The target was a Fido domain-containing protein, with this sequence: MPEGLTLAEVLELHDRQIARYGGSSGLREPGLLESALAQPTQELFGQARYPSVPAQAAAYLYFISRAHAFVDANKRTALNCALVWLALHGLRLTLTPDEVFDLTLQVAQGHFSLGEVIERFEGAT

The starting antibody Fv, with heavy (HC) and light (LC) chains each numbered sequentially, was: VH: QVQLVQSGAEVKKPGASVKVSCKASGYTSANYLTGWFRQAPGQGLEWIGDINTLRGHKNYNEIFKGKATMTADTSTNTAYMELSSLRSEDTAVYYCSRDFLFDDGPYWGQGTLVTVSS VL: DIQMTQRPDSLSASVGDRVTMSCKSSQSLPFLHGFFNALTWYQQKPGQPPKLLIYWARYRQSGVPDRFSGSGSGTDFTFTISSLQPEDIATYYCQNRLGIPPTFGQGTKVEIK

Here is the predicted structure of the unmutated complex.
Amino acid sequence: MPEGLTLAEVLELHDRQIARYGGSSGLREPGLLESALAQPTQELFGQARYPSVPAQAAAYLYFISRAHAFVDANKRTALNCALVWLALHGLRLTLTPDEVFDLTLQVAQGHFSLGEVIERFEGAT
Amino acid sequence: QVQLVQSGAEVKKPGASVKVSCKASGYTSANYLTGWFRQAPGQGLEWIGDINTLRGHKNYNEIFKGKATMTADTSTNTAYMELSSLRSEDTAVYYCSRDFLFDDGPYWGQGTLVTVSS
Amino acid sequence: DIQMTQRPDSLSASVGDRVTMSCKSSQSLPFLHGFFNALTWYQQKPGQPPKLLIYWARYRQSGVPDRFSGSGSGTDFTFTISSLQPEDIATYYCQNRLGIPPTFGQGTKVEIK
């Protein structure tokens, strides 16, 4: 299992979203994306900051969507990263498509704290 | 739950056109990829193309370029696929689908039989 | 275009049997450094639209029974029904989802003896 999603992996996922759904390619703020990718697997004092896989997936959604580092497909890339992370660990969300889209939009708009997103992911895996 | 409801069966003469509709219900976002496929009697599935209804992005299978035209109406959450210059070989069941990267996709419509005969 | 070849074209088995079928692509289907493969398995019963069973070669869709599984990577993929049930009579299709066009195999028809 990978330590965490790499920049190259997230760029590949973004490219697939653009190719599939359209929009403008481009990474405006590579530093913001790199900072966002460092968060989900971060350790503090030898302890995982987000100790469960669902919590780490929620962190991917939260930090990537809020970083807004791409020209387009920020929300969709953030969600895809979260779902890929769950899949790599044999998990999936049990939310409906409408629930997932609404959650993703509201996270990007700053309407949920990270803790609230984590609770939603842990309750739906 | 998303449901895709397609328009009813059509019988057409060679040279005519047909327009098949695919209406999504139980879902409000237009930012999906609606795919179109066909299946001739006793045959496998063939991809015609797909359209993103919000952004207008379209991909056509090369063999259907100039033959198929995909459009969408976001206000009614309905996608359309029109086939022109129909031939008997176009007789098939035509399907729409909605493609997601989430745990529920893709959804498929019930199919629309298009029969082309003299 | 990526060609998808399924084998066998048809098979007949008894209730409770383990059933396997293969799908071979003309090009490799990996993404994300080969952790995933862009291959989908569908079930289609007569008169019905296809139903997605397996995505990314090995992941079951929500609501799909545990008896269905997928495996393989690169160009060689396998679909397995661990214990065939009467309701599994259908044609099974693989589909490349790496590129455009997202091509289908010709199908494997499964019947009960």

All structures and binding effects here were predicted by a model, and experiments might show something different.

The first mutant was HC D104->F + LC F31->Q. The aspartate, in CDR-H3, had no stable contact, while the phenylalanine, in CDR-L1, lay against the target's R16. The modelled interface deteriorated. The complex could not be placed with confidence, so there were no new contacts to interpret, and neither mutation could be singled out.

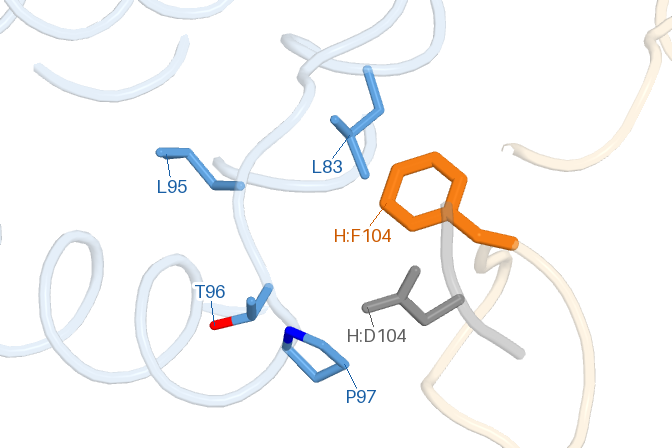
HC D104->F overlaid on the earlier pose near target L83 and P97, with the old side chain gray, the new one orange and target residues blue. The close-ups each come from a single predicted structure, whose polar contacts are dashed; a bond that most other predictions lack is treated as absent in the text.

Next came HC R55->N + LC R97->L. The CDR-H2 arginine formed a salt bridge with target D72, and the CDR-L3 arginine sat close to another positive charge, target R20. This pair improved the modelled interface and became the current lead. HC N55 hydrogen-bonded to the backbone of target Y21, and LC L97 grazed target R16. Relief of charge repulsion may have helped, as may the new hydrogen bond, but the two were not tested separately.

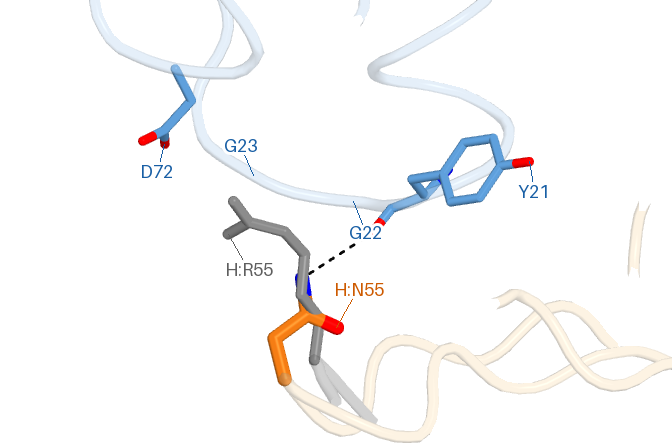
HC R55->N beside target Y21, G22, G23 and D72.

On that lead, HC Y32->L + HC F102->Y changed a CDR-H1 tyrosine that brushed target P97 and D98, and a CDR-H3 phenylalanine with no lasting contact. Here the modelled interface deteriorated. HC Y102 settled against target L83, P97 and V100, but HC L32 only skimmed target R76, and HC Y107 lost its hold on P97. The new packing apparently did not make up for the other changes.

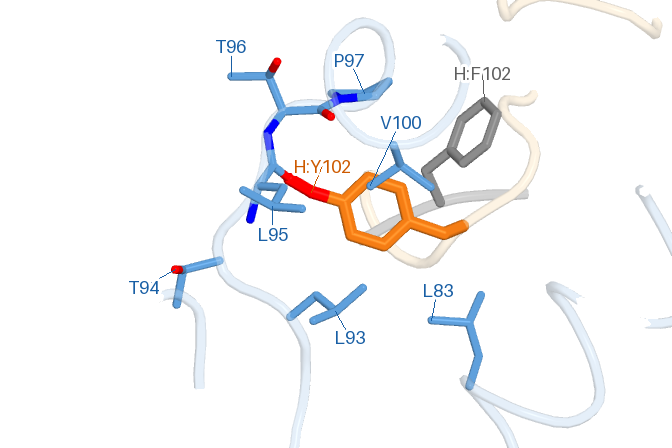
HC F102->Y near target L83, P97 and V100.

HC S29->Y enlarged a CDR-H1 residue that made no consistent contact with the target. The modelled interface improved greatly, and this mutant took over as the current lead. The tyrosine made no consistent contact either. However, HC Y32 now packed against target D98 and F101, and LC F35 reached target P2, while HC Y27 left D98 and HC Y107 left P97. The effect was probably indirect, perhaps through the shape of the loop.

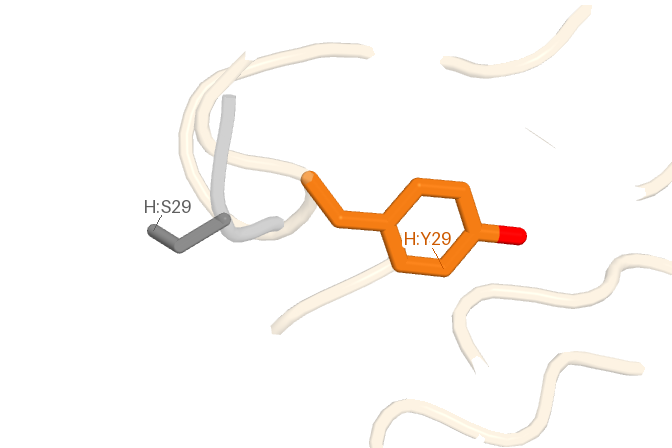
HC S29->Y, with the old binder overlaid on the new pose and no target residue near enough to draw.

HC N31->D put a charge into the same loop. The asparagine hydrogen-bonded through its backbone to target R76, also bonded to target D98, and rested on target F101. The result was a deterioration of the modelled interface. Aspartate kept the backbone bond and added a salt bridge to R76, but lost D98 and F101, and HC T28 and Y32 both lost bonds to D98. Unlike asparagine, an aspartate side chain normally cannot donate a hydrogen bond, and it probably repelled the acidic D98.

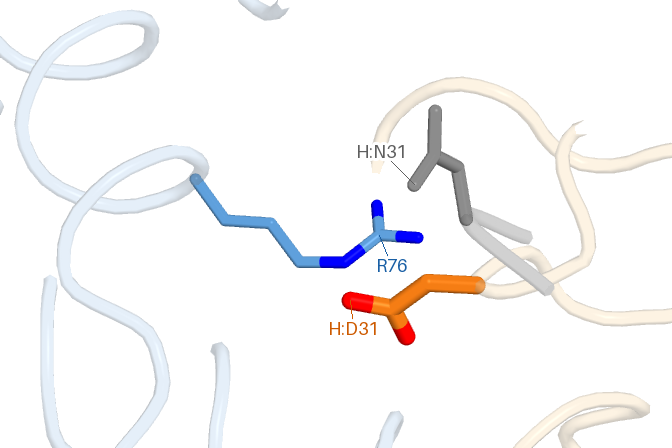
HC N31->D near target R76, with the old binder overlaid on the new pose.

The next mutant was HC F100->L + LC L32->V. The CDR-H3 phenylalanine made only glancing contact with target R20 and Y21. The CDR-L1 leucine lay against target E9, E12, L13 and V84, with a backbone hydrogen bond to E12. The modelled interface deteriorated sharply. HC L100 packed against target P97, while HC Y32 lost both P97 and its bonds to target D98. The shorter LC V32 gave up only the packing on E12. Disturbance of CDR-H1 was a plausible cause, though either mutation could have been responsible.

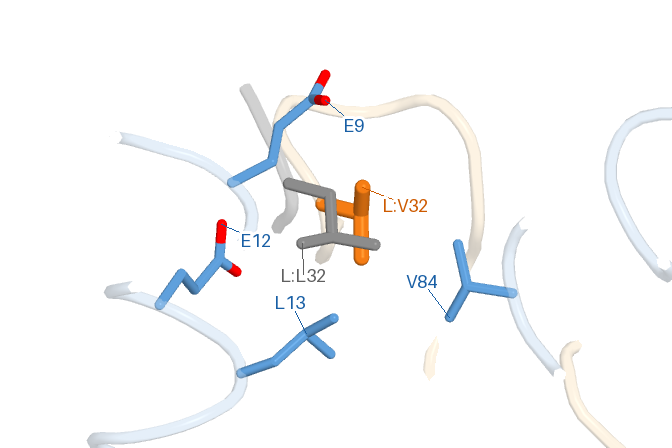
LC L32->V among target E9, E12, L13 and V84.

HC L101->Y replaced a CDR-H3 leucine that rested on target P97 and F101. With it the modelled interface improved, giving a new current lead. The tyrosine kept those partners, reached target Y21 and L79, and hydrogen-bonded to target N80. LC F31 also gained packing against target E12 and L13. A larger ring with a polar tip seemed to suit this mostly hydrophobic pocket, filling it while offering N80 a partner.

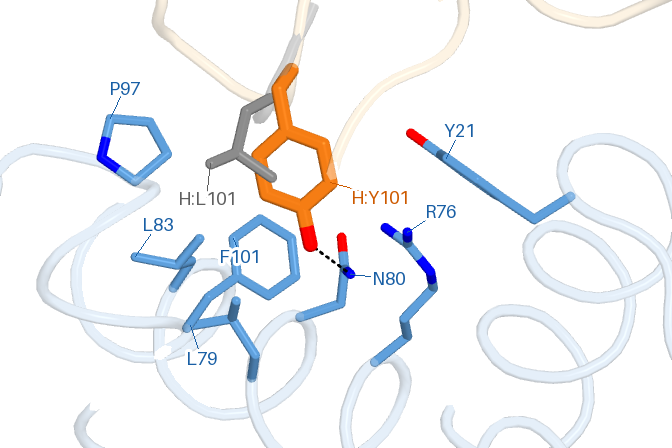
HC L101->Y among target Y21, L79, N80, P97 and F101.

Then came HC N31->D + HC F100->P. The asparagine still engaged target R76, D98 and F101, whereas the phenylalanine had no persistent contact in this lead. A large deterioration of the modelled interface followed. HC D31 was left with a salt bridge to R76, HC P100 lay against target P97 and F101, and HC T28 and Y32 lost bonds to D98. The damage resembled that from the aspartate earlier, although the proline could have added to it.

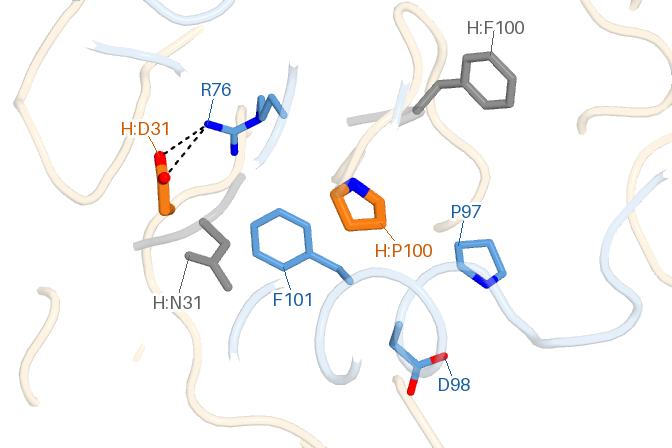
HC N31->D + HC F100->P near target R76, P97, D98 and F101, with the old binder overlaid on the new pose.

HC N31->D was then made alone in the current lead, replacing the same link to target R76, D98 and F101. The modelled interface deteriorated markedly. The aspartate held R76 by both a backbone bond and a salt bridge, yet HC Y32 again came away from target P97 and the backbone of D98. This mutation was thus enough for a large loss, probably because the salt bridge could not replace the network around D98.

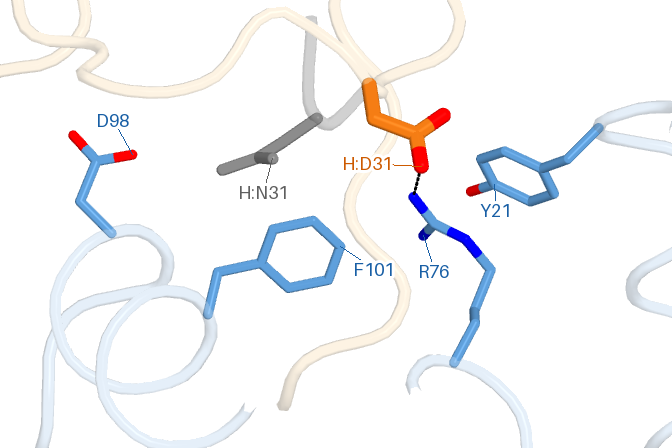
HC N31->D amid target Y21, R76, D98 and F101.

HC F100->P was also tried alone, removing a ring that had no regular partner on the target. This too made the modelled interface deteriorate greatly. The proline touched target P97, but HC Y101 lost target Y21, HC F102 lost target A87, and LC F31 lost target E12. The phenylalanine may have supported the shape of CDR-H3, which a small, backbone-constraining proline could not preserve.

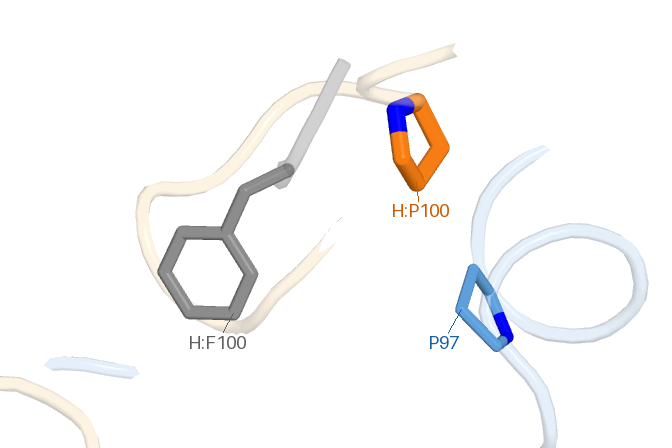
HC F100->P beside target P97, with the old binder overlaid on the new pose.

In CDR-L2, LC S62->T altered a serine that just reached target R92. The modelled interface was essentially unchanged, and the current lead stayed. Threonine did form a hydrogen bond to R92, but such a bond at the edge of a site competes with water and may have been worth little.

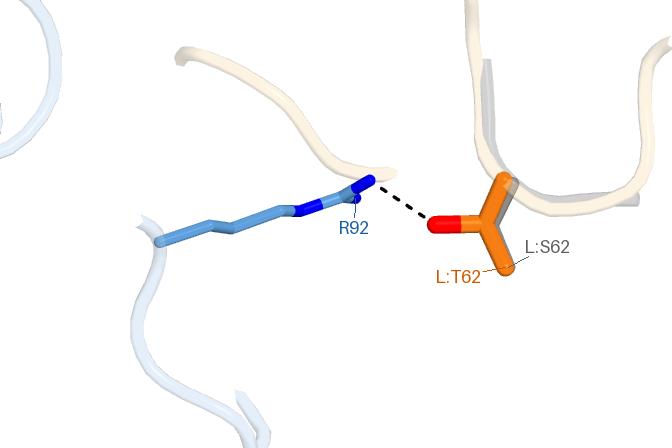
LC S62->T beside target R92.

HC N31->D + HC D99->A combined the change at the asparagine touching target R76, D98 and F101 with removal of a CDR-H3 salt bridge to target R20. The modelled interface deteriorated severely. The pose shifted, HC D31 bridged to R76, and HC A99 made a backbone bond to target Y21. Once more HC T28 and Y32 lost bonds to D98. Since the mutation at HC 31 was already so costly alone, the value of the R20 salt bridge remained uncertain.

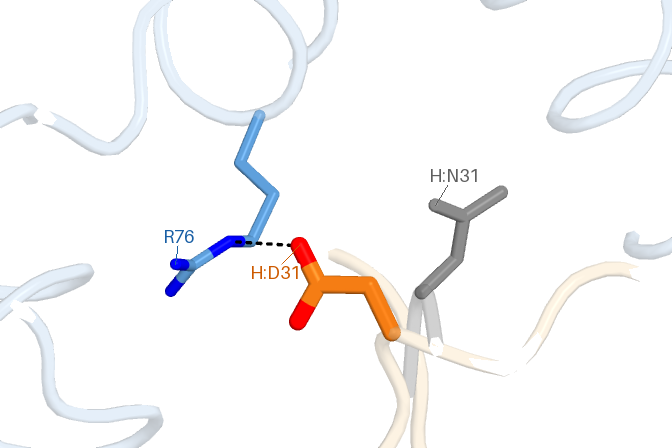
HC N31->D near target R76, with the old binder overlaid on the new pose.

LC L98->K changed a CDR-L3 leucine whose backbone hydrogen-bonded to target R16. The modelled interface neither improved nor deteriorated appreciably, and the mutation was not kept. Lysine preserved the bond, although LC F31 lost its packing against target L13 and R16. A contact made through the backbone presumably left some freedom in the side chain.

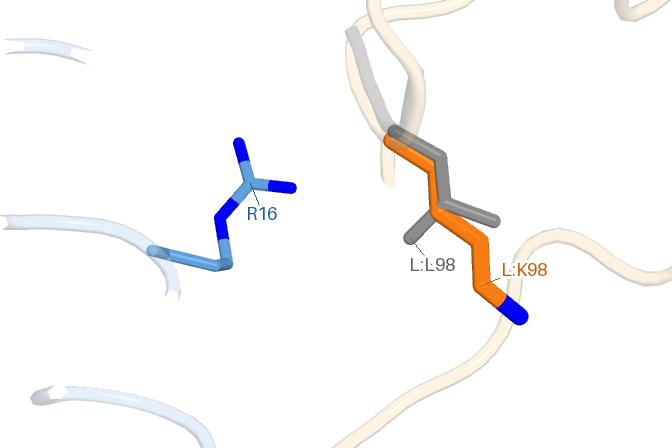
LC L98->K beside target R16.

In HC N31->D + LC F36->L, the asparagine bound to target R76, D98 and F101 was replaced together with a CDR-L1 ring covering target V84, A87 and L88. The deterioration in the modelled interface was large. HC D31 again held only R76, HC Y32 lost D98, and LC L36 reached only L88. Leucine covered less of that hydrophobic patch, but its cost could not be separated from that of the aspartate.

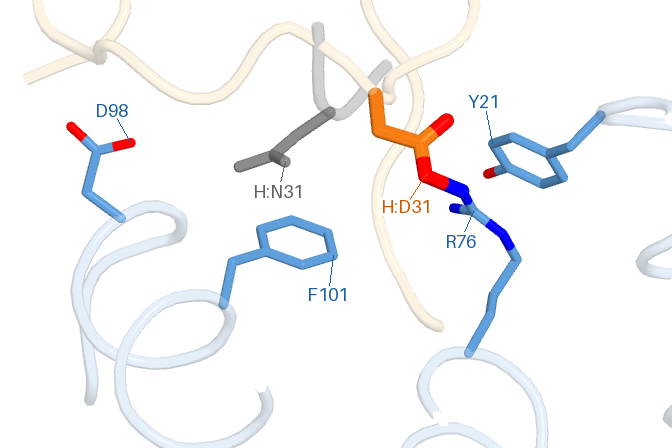
HC N31->D with target Y21, R76, D98 and F101.

HC F102->T shrank a CDR-H3 ring that, in the current lead, lay across target L83, V84 and A87. The modelled interface deteriorated. Threonine scarcely reached L83, HC Y101 lost target Y21, and HC D103 lost its backbone bond to target R92. A small polar residue probably left this nonpolar helix surface poorly covered.

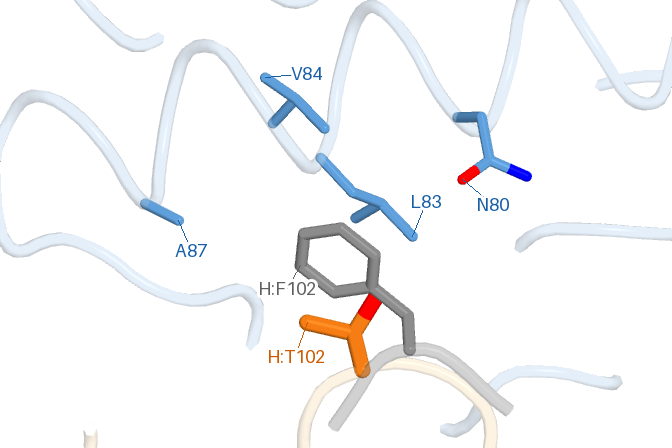
HC F102->T near target N80, L83, V84 and A87.

The best design overall carried HC S29->Y + HC R55->N + HC L101->Y + LC R97->L, and its modelled interface was confidently placed and greatly improved over the start: VH: QVQLVQSGAEVKKPGASVKVSCKASGYTYANYLTGWFRQAPGQGLEWIGDINTLNGHKNYNEIFKGKATMTADTSTNTAYMELSSLRSEDTAVYYCSRDFYFDDGPYWGQGTLVTVSS VL: DIQMTQRPDSLSASVGDRVTMSCKSSQSLPFLHGFFNALTWYQQKPGQPPKLLIYWARYRQSGVPDRFSGSGSGTDFTFTISSLQPEDIATYYCQNLLGIPPTFGQGTKVEIK

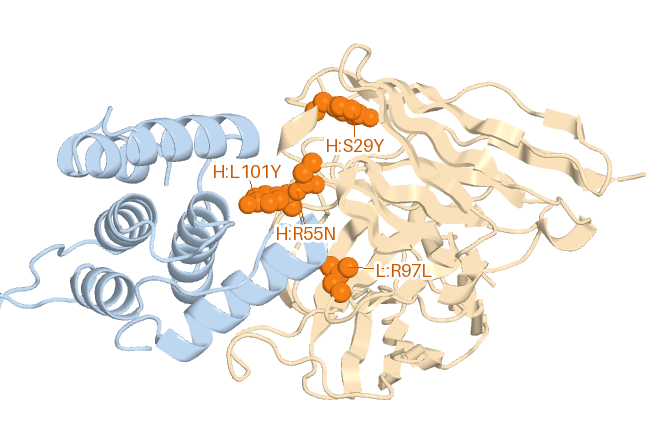
The whole final complex, with the target pale blue, the binder pale orange and the side chains that differ from the start as orange spheres.

So what did this target want? The predictions favored a neutral hydrogen-bond donor at HC 31, working with HC T28 and Y32 around target D98. They favored tyrosine at HC 101, filling the pocket between target Y21, L79, P97 and F101 and bonding to N80. They also favored a large hydrophobic residue at HC 102, over target L83, V84 and A87. Tyrosine at HC 29 and phenylalanine at HC 100 mattered despite lacking stable contacts, probably by shaping their loops.

Asparagine at HC 55 and leucine at LC 97 were favored as a pair, leaving target R20 to the acidic HC D50 and D99. LC F31, L32, F35 and F36 supplied hydrophobic cover around target L13, V84 and L88, though none was tested alone.

The predictions argued against aspartate at HC 31, proline at HC 100, threonine at HC 102 and, less certainly, a positive charge beside target R20. An added salt bridge or hydrogen bond did not by itself improve the modelled interface, especially when neighboring contacts were lost in exchange.